Nanobody variants against a Bacteroidales HTH LytTR-type domain-containing protein

The nanobody covered a mixed surface of helices, strands and loops on its target, an HTH LytTR-type domain-containing protein from Bacteroidales. The site ran from a central stretch, where a helix led into a strand, across to a helix and loop near the end of the chain. All structures and outcomes here were computed rather than measured, so any effect on binding is at best a plausible prediction.

Target sequence, possibly a single domain of the protein: MCQNKSIMATGFLYLNTRNELIRLDCSKIVYMEGDGNYTNIVLVNKQKVAVCMNLSNMQQFISESLRERASIFARIGKRFIVNLNFIYKVQPLLQSLVVTDGVHFTFQLGISKEALKQLKDILVGRVPDRTQINVG

Starting nanobody: EVQLVESGGGLVQAGGSLRLFCAASGFTIEYYPMAWLRQAPGKRREWVALILPSGSTFYAKSVKDRFTISRDNAKNTVSLQMNSLKPEDTAIYFCAKLDTLPGDLSLSWGQGTQVTVSS

In silico complex, binder last:
């Protein structure tokens, strides 16, 4: 199932399924949405790639495949992994995360108020004193 | 071991300028969102500036157009250029790394560097 090689020193994710090999440029992935035992990967050209892997397994697979390059992605709420480079608006009261490249696409992701409040707090550095402080 | 070491702080008069530096080790700054935070005496820590892996930058309203976050990937450093400094900018300034996958989203920061702006 998982590709464990062809990704050395590249920004590509290789999805080797029973019927096909799919090569994705990780910079072209906008977000991933969990749907039961499947994950839908949405690309900058608005195409969707469905993978028979739940979102938690996808999270682990991405991390192992991309290493430090996986750091452009973050798990947000239960249903989404989002490319942080495309975040435009975080709207907790509207339960909306807006992602865009500013030119060709804009998506509005429905995410719980609590998850978006946490995302907003972390992005602005407003974390409780009892969270991780200093590296190590 | 991941380390963030801030430097460049000091005493400066209002209206002056100062440039802070953050040396990062144990990880490649290019791949992570990086930020500057600050904490004034008796106040909560607040964000100042954020730079994403794409190079996109964001600023707190109180510092917009006066401060500039940048990074040097070759030196693995993040900088904060602070212009038109005000006494209200007096604080300990922290360089921060946003931790993302594989773990939960969280924030790690260094020991900080003191900036004091005198009137």
């Amino acid at each position: 199932m998982c590709q464990n090689k062809s990704i050395m020193a590249t920004g590509f994710l290789y999805l080797n399924t029973r019927n096909e090999l799919i090569r994705l440029d990780c910079s072209k992935i906008v977000y991933m949405e969990g749907d039961g035992n499947y994950t839908n990967i949405v690309l900058v050209n608005k195409q969707k790639v469905a993978v028979c892997m739940n979102l938690s397994n996808m999270q682990q697979f991405i991390s192992e495949s991309l290493r430090e390059r996986a750091s452009i992605f973050a798990r947000i709420g239960k249903r989404f992994i989002v490319n942080l480079n495309f975040i435009y608006k975080v709207q907790p009261l509207l339960q909306s995360l807006v992602v865009t490249d500013g030119v060709h696409f804009t998506f509005q992701l429905g995410i719980s108020k609590e998850a978006l409040k946490q995302l907003k707090d972390i992005l602005v550095g407003r974390v409780p004193d009892r969270t991780q402080i200093n590296v190590g | 071991e991941v380390q963030l070491v801030e430097s460049g702080g000091g005493l400066v008069q209002a209206g002056g300028s100062l440039r802070l530096f953050c040396a990062a080790s144990g990880f490649t700054i290019e791949y992570y969102p990086m930020a500057w935070l600050r904490q004034a005496p008796g106040k909560r820590r607040e964000w100042v500036a954020l730079i994403l892996p794409s190079g996109s930058t964001f600023y707190a309203k109180s510092v917009k157009d006066r401060f500039t976050i940048s990074r040097d990937n070759a030196k693995n450093t993040v900088s904060l250029q602070m212009n038109s400094l005000k006494p209200e900018d007096t604080a300990i300034y922290f360089c921060a790394k946003l931790d993302t996958l594989p773990g939960d989203l969280s924030l790690s920061w260094g020991q900080g560097t003191q900036v004091t702006v005198s009137s």

Residues were numbered sequentially along each chain, without an antibody numbering scheme. Each step mutated the incumbent, meaning the best nanobody up to that point, and was compared with it.

Step 1. L52->Q changed a CDR2 leucine that only grazed target L84 and N85. The variant scored below the starting design, which remained the incumbent. It could not be placed reliably on the target, so its contacts were unknown. A polar amide may have been a poorer neighbour than leucine for the nonpolar target L84.

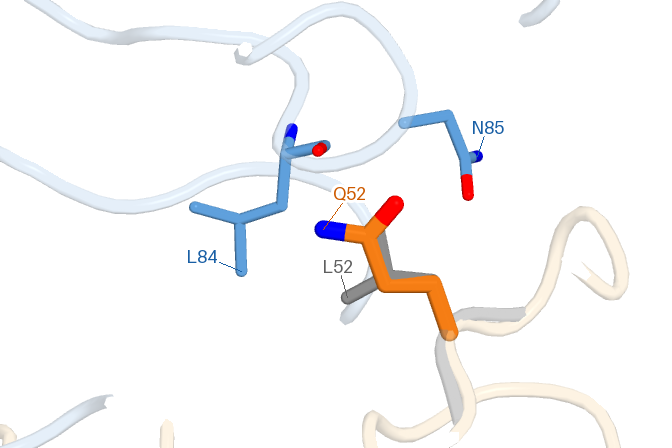
L52->Q laid onto the starting pose near target L84 and N85, with the old side chain gray, the new one orange and target residues blue. In every panel, a dashed line is a polar contact in that particular model; only those that persist from model to model count as bonds in the text.

Step 2. P53->M and F58->Y were made together in CDR2. The proline rested against target I72 and N85, while the phenylalanine had no consistent partner on the target. The pair scored below the incumbent and was dropped. No dependable binding geometry emerged. Losing the rigid proline might have loosened the loop, but neither mutation was tested alone.

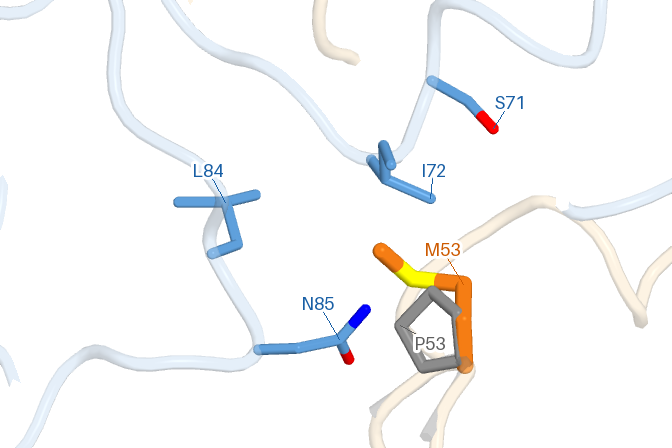
P53->M beside target S71, I72, L84 and N85.

Step 3. L101->D and S108->R both fell in CDR3. The leucine lay against target Q59, F73 and A74, with a main-chain hydrogen bond to the F73 backbone; the serine made no lasting contact. This variant scored far below the incumbent. Its position on the target was uncertain. The cost of burying a carboxylate in a largely nonpolar patch was a plausible cause, although the arginine may have contributed.

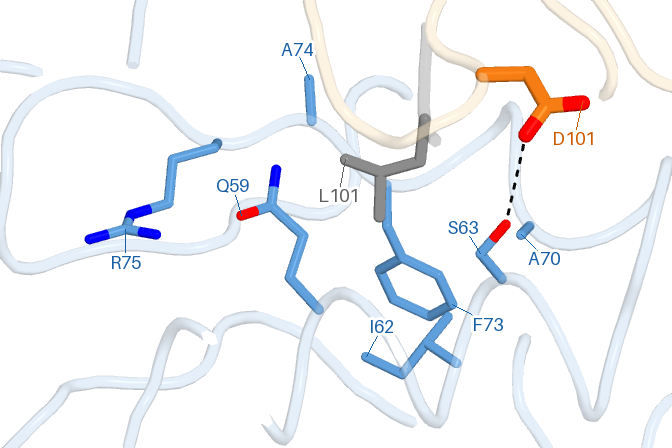
L101->D among target Q59, I62, A70, F73 and A74.

Step 4. Y32->K replaced a CDR1 tyrosine that leaned on target S71. The lysine variant scored above the starting design and became the incumbent. K32 hydrogen-bonded to target S71, suggesting that a polar partner suited this serine better than ring contact alone. Elsewhere, binder P33 met target L84 and binder L105 met target L119, while backbone hydrogen bonds from binder T28 to target E68 and from binder Y31 to target S71 were lost.

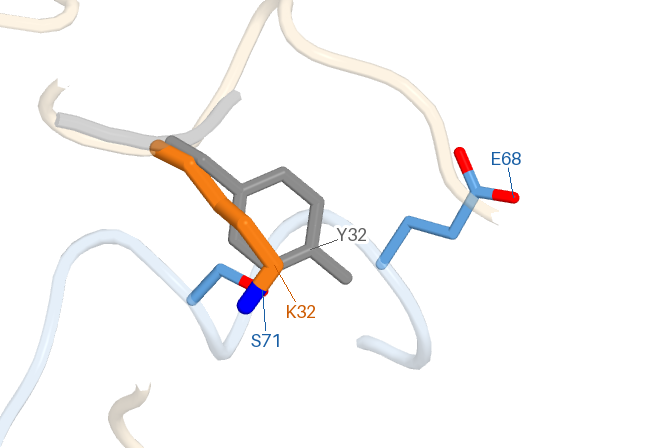
Y32->K near target E68 and S71.

Step 5. Y31->L altered the neighbouring CDR1 tyrosine, which lay along target E68 and R69 and hydrogen-bonded to R69. It scored below the incumbent, and tyrosine stayed. Leucine still touched both residues and made a backbone hydrogen bond to target S71, but the bond to R69 was gone. That loss, or the loss of the broad ring, probably outweighed new contacts of binder T100 with target L84 and binder W109 with target T131.

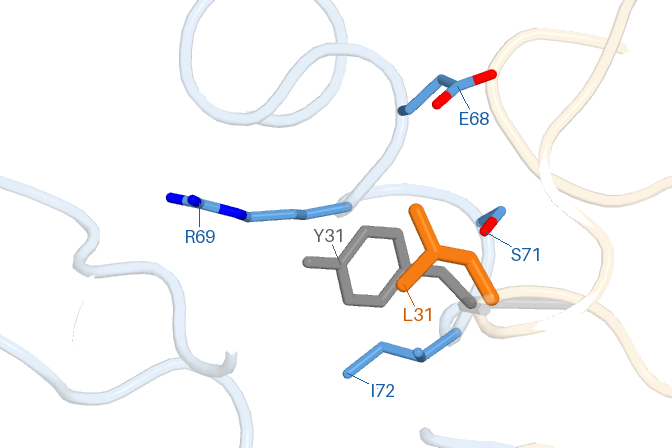
Y31->L with target E68, R69, S71 and I72.

Step 6. L101->I moved the branch point of the CDR3 side chain that now contacted target Q59 and F73, at a position backbone-bonded to F73. The variant scored about level with the incumbent, which kept its leucine. Isoleucine touched target Q59, I62, A70, F73 and A74 but lost the backbone pairing. Binder T100 bonded to the F73 backbone instead, and binder T28 regained its backbone bond to target E68. The gains and the loss may have cancelled out.

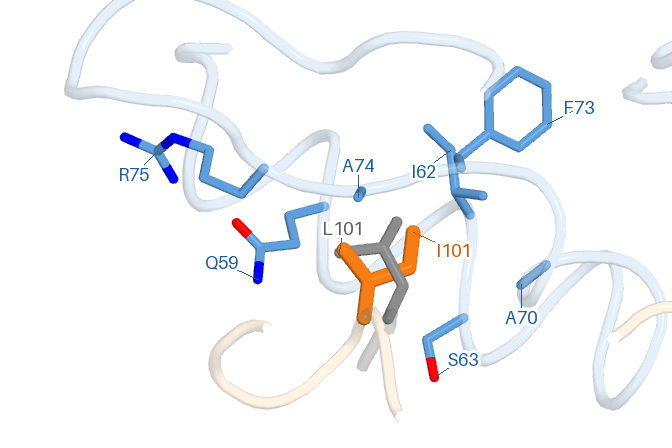
L101->I surrounded by target Q59, I62, A70, F73 and A74.

Step 7. Y31->T put a small, branched alcohol in place of the CDR1 tyrosine that covered target E68 and R69 and bonded to the latter. The result scored far below the incumbent, and the prediction did not settle on a trustworthy complex. Although threonine also carries a hydroxyl, it was presumably too short to reproduce either the reach or the surface of tyrosine.

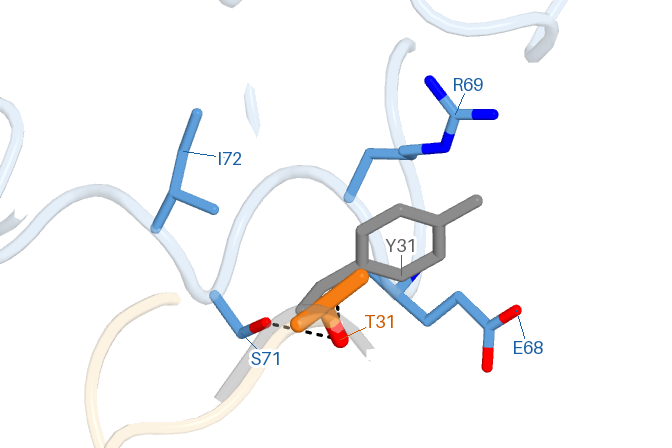
Y31->T near target E68, R69, S71 and I72.

Step 8. L50->Y enlarged a CDR2 residue that had no regular contact with the target. Scoring above the incumbent, this variant took its place, carrying K32 with it. The tyrosine settled against target L123 and hydrogen-bonded to the backbone of target I122 and L123, while binder L98 lost contact with I122. The longer side chain apparently bridged a gap, offering a ring to the helix's nonpolar surface and a hydroxyl to its main chain.

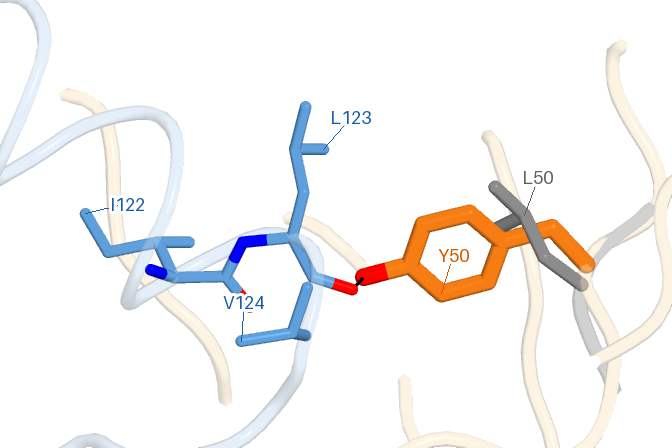
L50->Y beside target I122, L123 and V124.

Step 9. L105->I reshaped a CDR3 side chain that sat against target L119 and I122. It scored above the incumbent and was carried forward. Isoleucine kept only the I122 contact. Meanwhile binder L4 reached target I133, binder R45 and T100 bonded to the backbones of target G125 and F73 respectively, and binder Y50 lost its bond to target I122. The benefit may have come from a reseating of the nanobody, since the local contacts did not explain it.

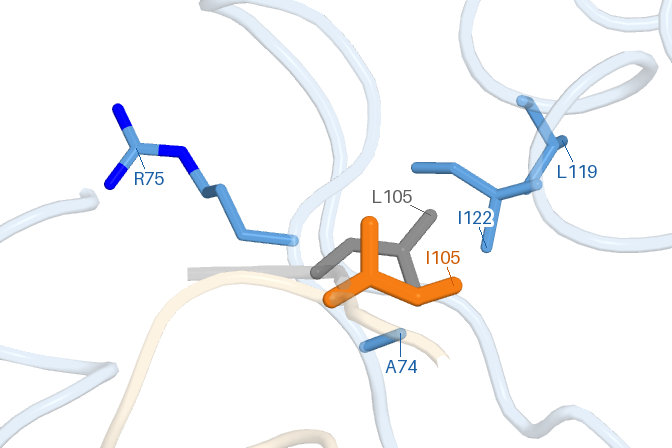
L105->I with target A74, R75, L119 and I122.

Step 10. Y31->D introduced a negative charge in CDR1, where tyrosine still lay across target E68 and R69 and bonded to R69. The aspartate variant scored far below the incumbent. D31 touched target R69 and made a backbone bond to target S71, but neither bonded to R69 nor covered E68. Binder L52 lost contact with target N85, and binder T100 lost its bond to target F73. Short reach was a likely cause, as with threonine, perhaps compounded by repulsion from E68.

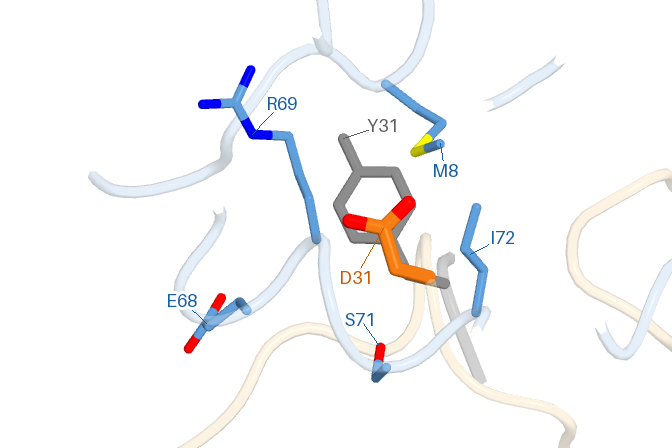
Y31->D near target M8, E68, R69, S71 and I72.

Step 11. T28->K in CDR1 was combined with P102->D in CDR3. The threonine hydrogen-bonded to target E68, and the proline's backbone bonded to target Q59. Together they scored far below the incumbent, and no credible docked arrangement was found. Lysine could in principle pair with a glutamate, but losing the threonine's bond, the proline's restraint on the loop, or both may have mattered more.

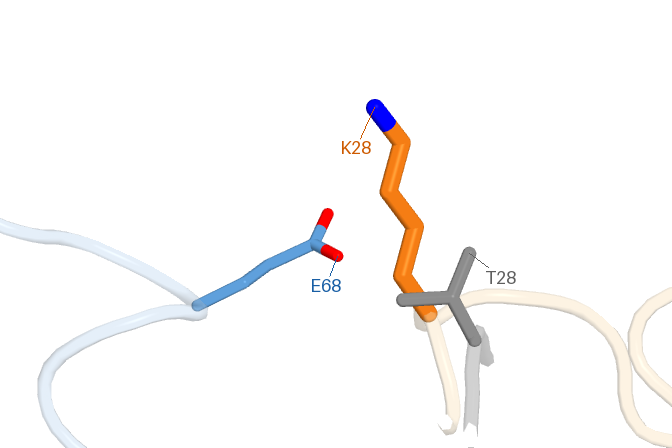
T28->K next to target E68.

Step 12. L98->I and S106->A changed CDR3, where the leucine pressed against target L123 and the serine just brushed target I122. The double mutant scored far below the incumbent. I98 only skimmed target L84 and L123, and A106 stayed marginal to I122. Binder T28 lost its bond to target E68, and binder L107 lost contact with I122. Branching nearer the backbone at position 98 may have spoiled the fit, though the alanine's share was unknown.

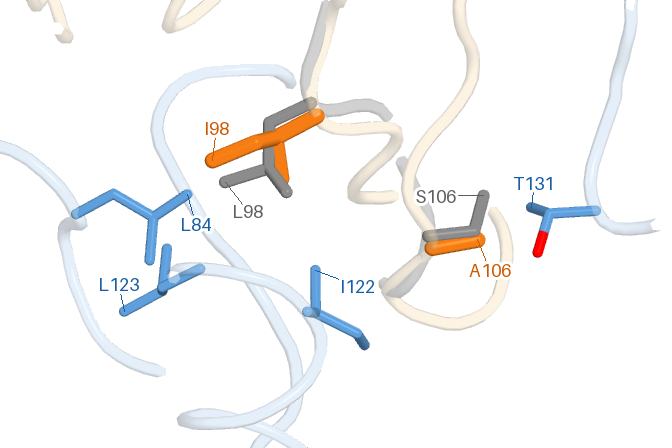
L98->I and S106->A with target L84, I122, L123 and T131.

Step 13. K32->H and P33->M changed adjacent CDR1 residues. By now the lysine made only faint contact with target S71, while the proline rested on target L84. The pair scored above the incumbent, and both were kept. Histidine lay against S71 and hydrogen-bonded to it, and methionine reached target L123. Binder L98 picked up L84, whereas binder L4 left target I133 and binder T100 lost its packing with S71 and its bond to target F73. Closer fit at either mutated position could have explained the gain.

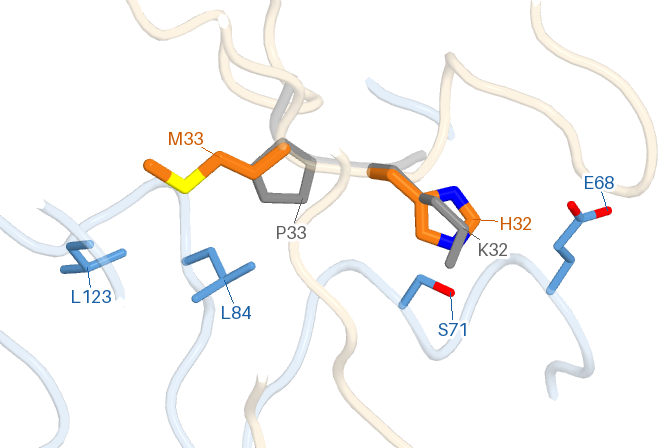
K32->H and P33->M among target E68, S71, L84 and L123.

Step 14. Y50->L restored the starting CDR2 residue in place of the tyrosine that contacted target L123 and bonded to its backbone. The reversion scored below the incumbent. Leucine again found no stable partner, and new contacts of binder M33 with target L84 and binder T100 with target S71 evidently did not compensate. As in step 8, the length and hydroxyl of tyrosine seemed to matter.

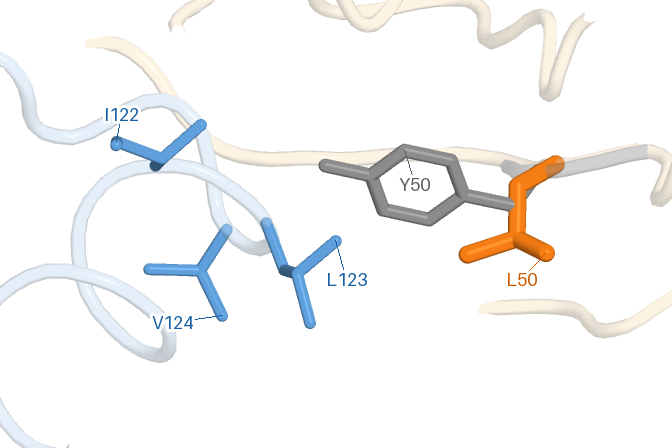
Y50->L beside target I122, L123 and V124.

Step 15. P53->Y placed a large aromatic residue where the CDR2 proline met target I72 and N85. This mutation scored far below the incumbent. Tyrosine touched the same residues, but binder Y50 lost both its packing and its hydrogen bond with target L123. Binder H32 switched its bond from target S71 to E68, while binder Y31 and T100 gained contacts with S71. Extra bulk or lost rigidity probably disturbed the surrounding interface.

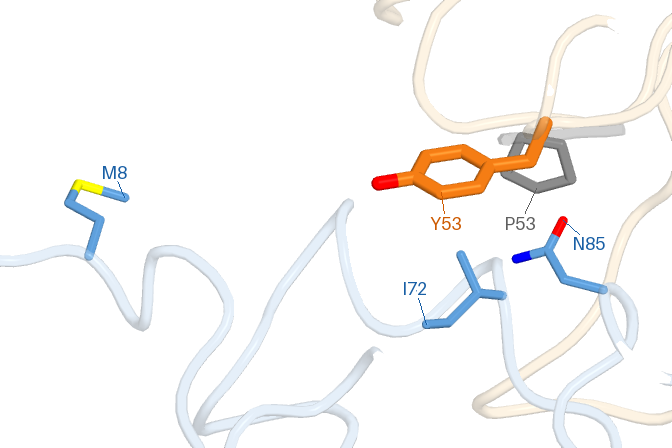
P53->Y near target M8, I72 and N85.

Step 16. L52->N exchanged the CDR2 leucine, now lying against target N85, for a polar residue of similar size. The variant scored below the incumbent. Asparagine made only glancing contact with target L84 and N85, although binder W109 gained a contact with target Q132. Taken with the glutamine of step 1, this suggested that nonpolar packing served the position better than an amide.

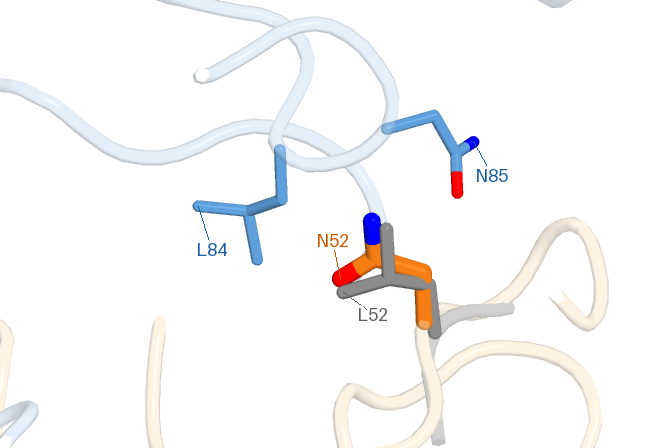
L52->N beside target L84 and N85.

Step 17. S54->E in CDR2 came with G103->K in CDR3. The serine nestled against target N85, hydrogen-bonding through both backbone and side chain, and the glycine lay at the edge of contact with target Q59. The combination scored below the incumbent. Glutamate kept the packing and backbone bond but lost the side-chain bond, and lysine found no lasting partner. The missing bond was a possible cause, as was the loss of glycine's flexibility.

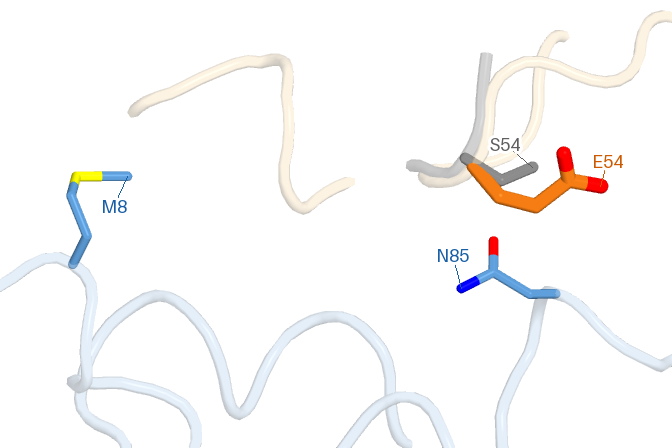
S54->E near target M8 and N85.

The best design overall was the incumbent from step 13. It differed from the start by Y32->H, P33->M, L50->Y and L105->I, scored far above it, and had a confidently predicted interface.

Final nanobody: EVQLVESGGGLVQAGGSLRLFCAASGFTIEYHMMAWLRQAPGKRREWVAYILPSGSTFYAKSVKDRFTISRDNAKNTVSLQMNSLKPEDTAIYFCAKLDTLPGDISLSWGQGTQVTVSS

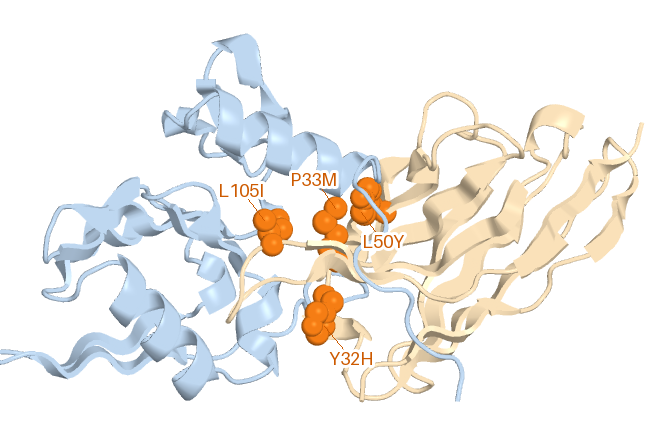
The whole final complex, with the target pale blue, the binder pale orange and side chains that differ from the start as orange spheres.

Around target E68, R69 and S71, the predictions favored a large aromatic residue at binder position 31 and a hydrogen-bonding partner for S71 at position 32. Lysine helped there alone, and histidine did so in combination with M33. At the target helix bearing I122, L123 and V124, they favored tyrosine at binder position 50 and isoleucine at 105, the latter perhaps indirectly. Binder M33 and L98 added nonpolar contact with L123, and framework W47 paired with the V124 backbone.

Around target I72 and N85, the favored CDR2 kept nonpolar L52, compact and rigid P53, and small, hydrogen-bonding S54. In CDR3, leucine or isoleucine at position 101 suited the patch at target F73, flanked by hydrogen bonds from binder T100 to target S71 and from binder P102 to target Q59. The predictions disfavored smaller residues at binder position 31, amides at 52 and bulky replacements at 53. Variants with new charges at 28 and 102, 54 and 103, or 101 and 108 also fared poorly, as did L98->I with S106->A, but those cautions applied only to the pairs as tested.